Student: The target is the bacterial transcriptional regulator MraZ: MFLGEVRHVLDEKGRIVIPSRFRPALKDGLCITRGFDNALFIFPMEEWIKIDAKLRTSRMADKELRKFMRFWYSGAVQDGLDSQGRLLIPRNLREYAMIDREIVIIGVSNRLEIWSAELWDKYSGDSKEFYRTLGEALNDIDI

The starting nanobody, numbered sequentially along its chain, is: EVQLVESGGGVVQPGGSLRLSCVASRILIRFFSMAWYRQTPGNQRDWLATIFSDGVAIYADSVKGRFTVSRDNAKNTVYLQMNSLRPEDTALYYCRDQGFGYWGQGTLVTVSS

Modelled complex:
Amino acid sequence: MFLGEVRHVLDEKGRIVIPSRFRPALKDGLCITRGFDNALFIFPMEEWIKIDAKLRTSRMADKELRKFMRFWYSGAVQDGLDSQGRLLIPRNLREYAMIDREIVIIGVSNRLEIWSAELWDKYSGDSKEFYRTLGEALNDIDI
Amino acid sequence: EVQLVESGGGVVQPGGSLRLSCVASRILIRFFSMAWYRQTPGNQRDWLATIFSDGVAIYADSVKGRFTVSRDNAKNTVYLQMNSLRPEDTALYYCRDQGFGYWGQGTLVTVSS
Repeated sequence: MFLGEVRHVLDEKGRIVIPSRFRPALKDGLCITRGFDNALFIFPMEEWIKIDAKLRTSRMADKELRKFMRFWYSGAVQDGLDSQGRLLIPRNLREYAMIDREIVIIGVSNRLEIWSAELWDKYSGDSKEFYRTLGEALNDIDI
Repeated sequence: EVQLVESGGGVVQPGGSLRLSCVASRILIRFFSMAWYRQTPGNQRDWLATIFSDGVAIYADSVKGRFTVSRDNAKNTVYLQMNSLRPEDTALYYCRDQGFGYWGQGTLVTVSS
């Protein structure tokens, strides 16, 4: 289970250091791909296999779903952490995510997400406004 | 071929309102952030608003409080509600898919007395 938020900087070669608390779940390999909203998703290989199985049972006759799946899989890279816990982010993924140097890594239960720090700050920026909007959405699910 | 088609532009008096639409074809917008930009002659396109796939919206300071972006994924459409319009809002307005980076052709908004 991935939780929390950590700020990092890409090194000159486009690598990030994965926080040590996240590394055990990634020890058997990972997949990094283009996520929603110009974020990158990192899945443990075990989790990636589950997601792949779900997507393959989708109705493939839907042209728009096929276009999305091509977008998803063509950007996907299977990889692992190096001996220093680093992961190379390929240039095409850095371009999609609009990453210059500063990033935020967030845990989202079954995956990590990598955001440009600038985009993440805009997305989450006004904490009062964000929490107000969330509170309105949660009213319908009675928590 | 992916197409984004803006509509709803027109001539309006200062203080008035307009609602722009952007209808997408051959792309499902539910998977992507969508954005609005505007452009005046001789200038670069200025970012106005982004609506994320989950409905969170962010705005440029110049339009915050006056403009509201929304999406209807079932209609594959993004909207820009523009209130309290000013002469400086006169521009060609474009929508953009933030995933693949496609642009629409634009719709003209003119704010004048």

Tutor: The structures and binding outcomes here are all computed estimates, and none has been measured.

Student: The first step is S33→V, in the binder's CDR1. What happens?

Tutor: It is predicted to be very harmful. The binder's S33 hydrogen-bonds to D37, in a target loop, through both its side chain and its backbone. With valine, the prediction finds no reliable bound arrangement, so there are no new contacts to inspect. Valine trades a hydroxyl for a branched hydrocarbon, probably a poor neighbor for a carboxylate. The starting sequence remains the working design.

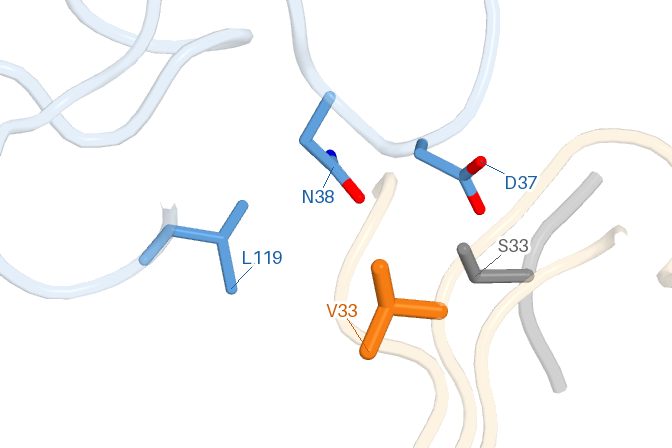
S33→V near target D37, N38 and L119, with the old side chain in gray, the new one in orange and target residues in blue. The close-ups each come from a single predicted structure, whose polar contacts are dashed; some don't hold up in repeat predictions, and the text doesn't count them.

Student: What about F31→W in CDR1 together with G99→W in CDR3?

Tutor: Predicted affinity is about the same. The binder's F31 rests against target F36 and F68, whereas W31 only grazes F36. Position 99 goes the other way: glycine just brushes target F71 and Y96, while tryptophan spreads across R34, G35, F36, F68, F71 and W72. The binder's F32 also loses its contact with F71. The new ring may simply take over surface that other aromatics already cover. Neither replacement is kept.

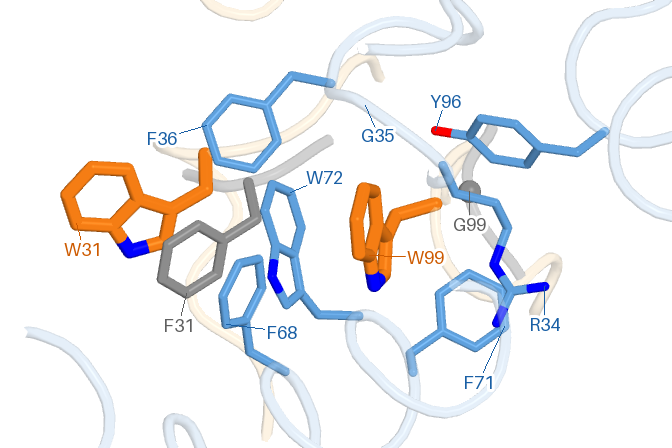
G99→W and F31→W with target R34, G35, F36, F68, F71, W72 and Y96.

Student: How does L28→F in CDR1 fare?

Tutor: It is predicted to be harmless, with no gain. Leucine lies against E64 on a target helix, and phenylalanine does likewise. Neither can pair with the glutamate's charge, which may be why the swap matters so little. The working design stays as it is.

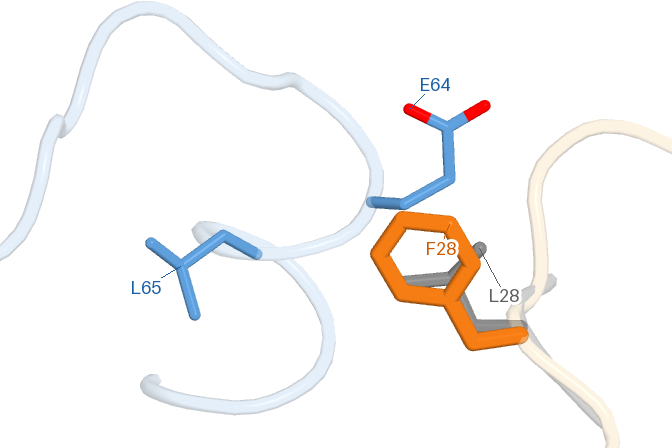
L28→F beside target E64 and L65.

Student: And L28→M at the same position?

Tutor: Again, predicted binding is essentially unchanged. Methionine is unbranched and more flexible than leucine, but it leans on the same target residue, E64. This spot seems to make little distinction among these sizable hydrophobic side chains. Methionine is not carried forward.

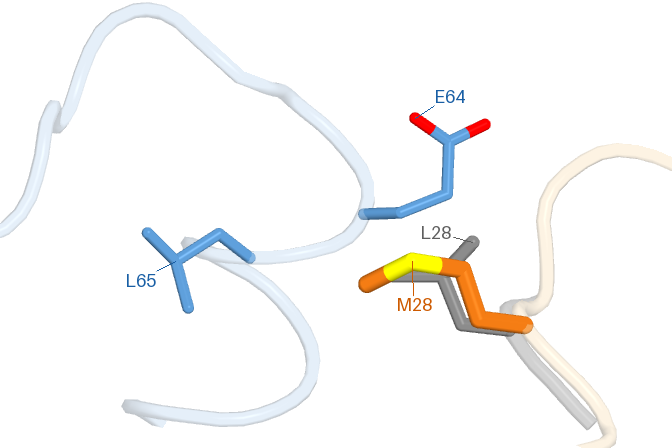
L28→M beside target E64 and L65.

Student: What does F31→S do?

Tutor: It leaves predicted affinity about where it was. Serine still touches target F36 but gives up the contact phenylalanine makes with F68, and the binder's F100 loses touch with target K67. Removing a ring from an aromatic patch might seem costly, and the contacts don't explain why it isn't. The ring at 31 appears dispensable in this design, though the working design retains it.

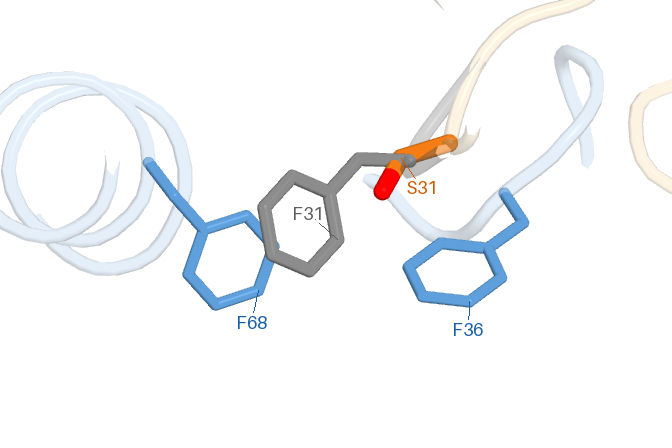
F31→S with target F36 and F68.

Student: Next is V56→W, in CDR2.

Tutor: That is predicted to impair binding. Valine sits against Y123 on a target helix. Tryptophan keeps that contact, adds a hydrogen bond to the backbone of Y123, and reaches target E129 and T133. Those additions don't account for the decline. Perhaps the bulky ring fits only with strain, or shields polar groups from water. A wider footprint is no guarantee of a better prediction, and valine stays.

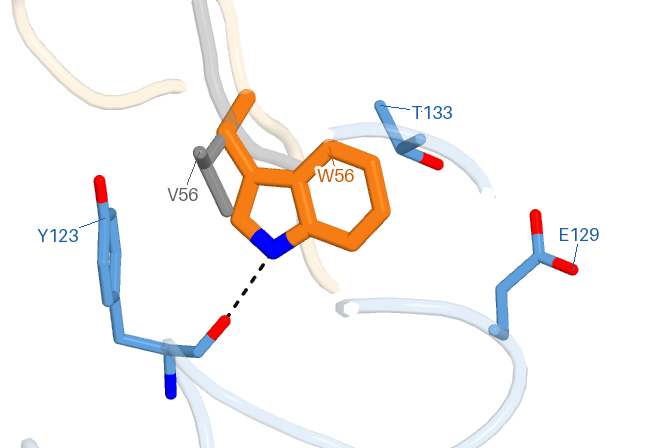
V56→W with target Y123, E129 and T133.

Student: What comes of F100→V in CDR3?

Tutor: Predicted affinity is lower. The binder's F100 spans target K67 and F71, roughly a helical turn apart, while valine touches only F71. A phenyl ring can lie along the hydrocarbon stem of a lysine and meet another ring at the same time, and valine is probably too short to do both. The working design keeps F100.

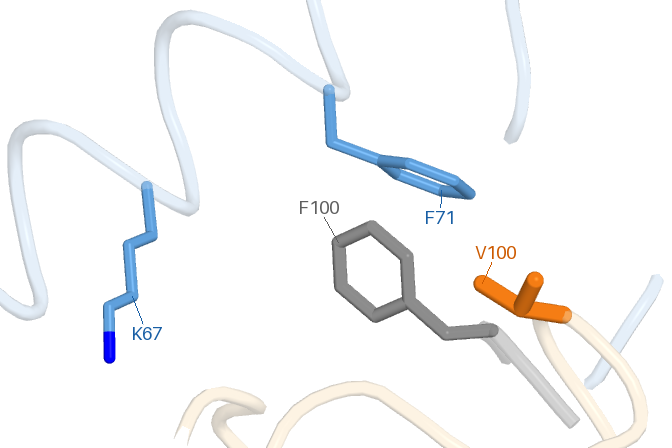
F100→V with target K67 and F71.

Student: And F52→W, in CDR2?

Tutor: The replacement is predicted to be harmful. The binder's F52 nestles among target D37, W115, L119 and Y123. Tryptophan holds on to D37, W115 and Y123, but exchanges L119 for K122. Elsewhere, the binder's S33 loses its side-chain hydrogen bond to D37, and its F100 loses K67. I infer that the larger ring shifts the binder enough to disturb its neighbors, so phenylalanine suits this site better. It stays.

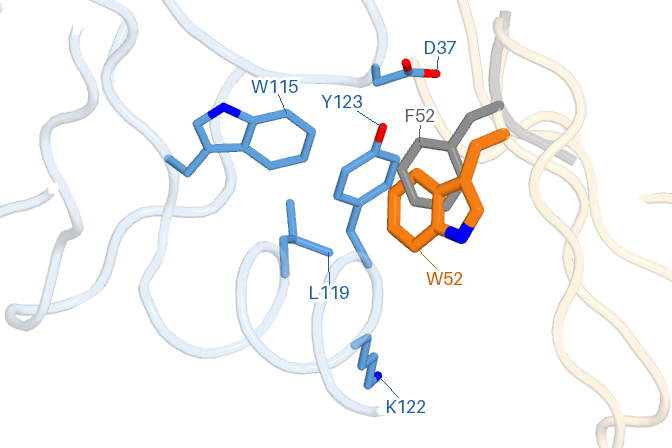
F52→W among target D37, W115, L119, K122 and Y123.

Student: Now R26→K and F31→Y together, both in CDR1.

Tutor: The pair is predicted to be harmless but no help. The binder's R26 has only glancing contact with target E64 and K67, and lysine ends up near the like-charged target K63. Tyrosine at 31 keeps target F68 but loses F36, and the binder's S33 loses its backbone hydrogen bond to D37. These changes look unfavorable, yet together they have little effect, which fits the tolerance already seen at 31. Neither is adopted.

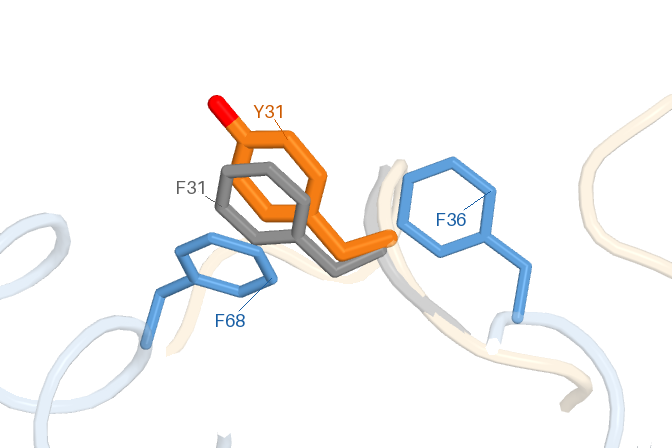
F31→Y with target F36 and F68.

Student: What about S33→I in CDR1 with S53→T in CDR2?

Tutor: Predicted affinity is far lower. In the working design, both serines hydrogen-bond to target D37 through side chain and backbone. After the replacements, no trustworthy complex emerges. Isoleucine resembles the valine tried at 33, which makes it the likelier cause, but this step cannot separate its effect from that of threonine. Both serines remain.

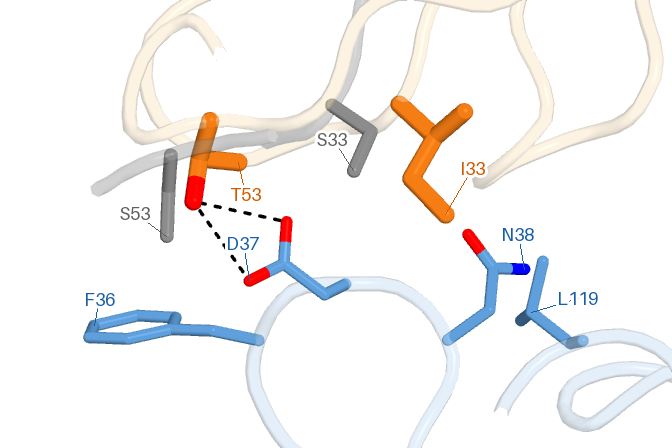
S33→I and S53→T near target F36, D37, N38 and L119.

Student: What happens with L28→G?

Tutor: It is predicted to improve binding. Glycine all but abandons the contact leucine makes with target E64, and its neighbors take over. The binder's R30 forms a salt bridge with E64, and its F31 settles against E64 while leaving target F36.

Losing the side chain may clear room, or glycine's flexible backbone may let CDR1 reshape. Either way, the glutamate gains a partner of opposite charge. That would also fit the lack of change with phenylalanine and methionine, which keep a bulky group against it. L28→G joins the working design.

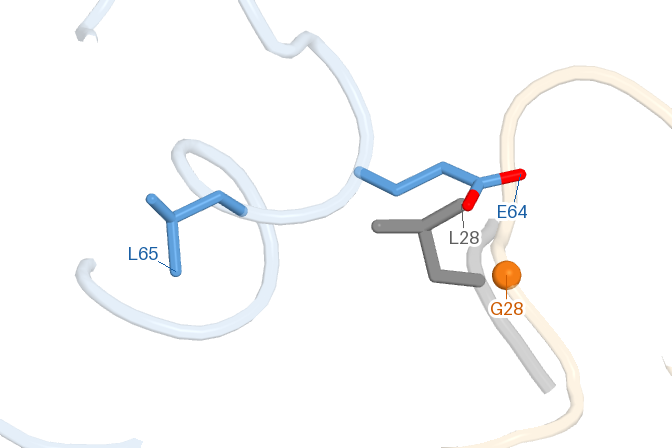
L28→G beside target E64 and L65.

Student: On that background, what do F31→W and S33→K do?

Tutor: They are predicted to impair binding severely. In the working design, F31 contacts target E64 and F68, and S33 hydrogen-bonds to target D37. With both replaced, the binder cannot be placed with any confidence. Lysine might look like a natural partner for aspartate, but it is much longer than serine and may not fit. Position 33 is the stronger suspect, since W31 was tolerated in an earlier pair, although CDR1 has changed since then. Both replacements are dropped.

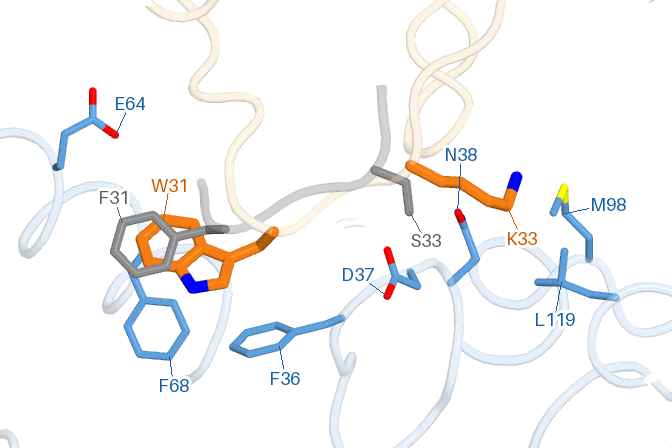
F31→W and S33→K near target F36, D37, N38, E64, F68, M98 and L119.

Student: How about V56→I in CDR2 with F100→I in CDR3?

Tutor: The combination lowers predicted affinity. Isoleucine at 56 keeps valine's contact with target Y123 and adds F130. Isoleucine at 100 keeps target F71 but loses K67. The binder's framework residue V2 also parts from K67, while its R26 gains a backbone hydrogen bond to that lysine. The echo of F100→V suggests that losing the ring is costly, though I56 may contribute too. The working design is unchanged.

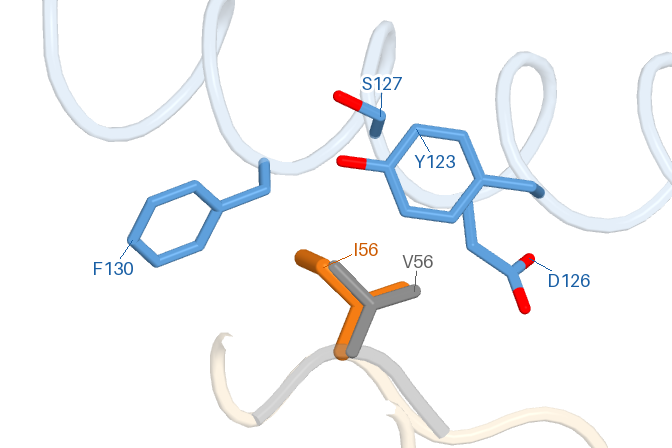
V56→I with target Y123, D126, S127 and F130.

Student: And S33→T in CDR1 with D54→L in CDR2?

Tutor: These are predicted to be very harmful together. Threonine preserves serine's hydrogen bond to target D37. The binder's D54 sits near the like charge of D37, but it also rests against target Y123 and hydrogen-bonds to it, whereas leucine hardly reaches Y123. Farther away, the binder's R30 loses its salt bridge with E64, its F31 moves from E64 back to F36, and its V2 loses K67.

Any relief from charge repulsion seems to be outweighed. Threonine's extra methyl could crowd the site, or the lost bond to Y123 could matter, and the pair doesn't tell us which. Neither is kept.

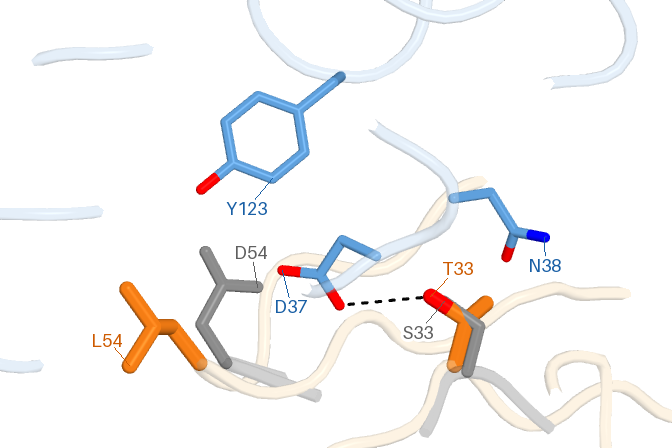
D54→L and S33→T with target D37, N38 and Y123.

Student: What about R26→Y in CDR1 with S53→L in CDR2?

Tutor: This pair is predicted to be helpful. Tyrosine at 26 only skims target K67, as arginine does. Leucine at 53 gives up serine's side-chain hydrogen bond to target D37, keeps the backbone one, and lies against both D37 and F36. The binder's F32 gains contact with target F68, while its F52 loses W115.

Covering the hydrophobic F36 plausibly repays the lost hydrogen bond, and removing a positive charge near K67 could help too. Neither replacement is tested alone, so they share the credit, and both enter the working design.

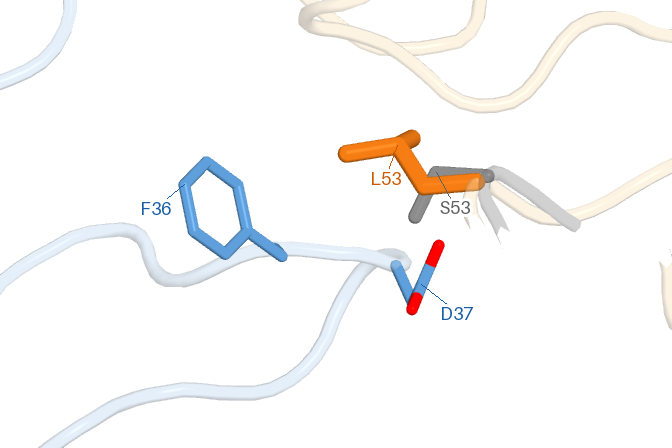
S53→L with target F36 and D37.

Student: Which design comes out best overall?

Tutor: The one carrying R26→Y, L28→G and S53→L. Its predicted affinity is far higher than that of the starting nanobody, although the modelled interface is only moderately certain.

Its sequence is: EVQLVESGGGVVQPGGSLRLSCVASYIGIRFFSMAWYRQTPGNQRDWLATIFLDGVAIYADSVKGRFTVSRDNAKNTVYLQMNSLRPEDTALYYCRDQGFGYWGQGTLVTVSS

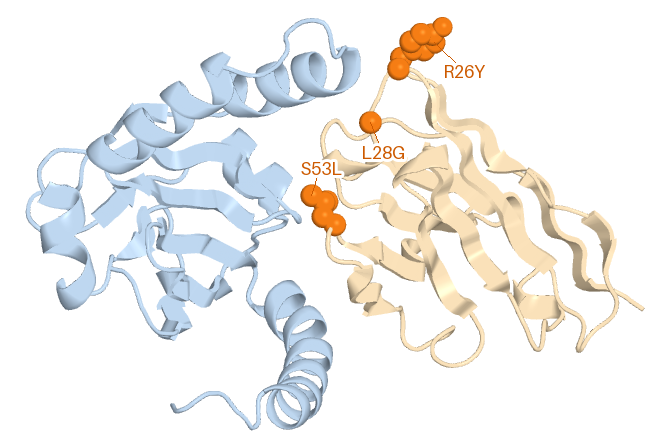
The whole final complex, with the target in pale blue, the binder in pale orange and the side chains that differ from the start as orange spheres.

Student: So what does this target want from a binder?

Tutor: Around target D37, the predictions favor a small hydrogen-bonding serine at binder position 33. Every variant that replaces it fares far worse, though only valine is tested alone. Position 53 can keep its backbone bond to D37 while a leucine covers target F36.

Along the target helix from E64 to F71, they favor a ring at binder position 100 to span K67 and F71, with F31 and F32 covering nearby hydrophobic surface, although 31 is tolerant. Glycine at 28 appears to free the binder's R30, which in the final model forms salt bridges with target D62 and E64.

At the helix bearing target L119, K122 and Y123, they favor keeping the binder's F52 and V56. Its I58 meets K122, and its D54 hydrogen-bonds to Y123, though neither is tested alone.

They argue against tryptophan at 52 or 56, branched aliphatic side chains at 100, and added bulk at 33. On this surface, the predictions favor side chains of fitting size that leave their neighbors' interactions room to form.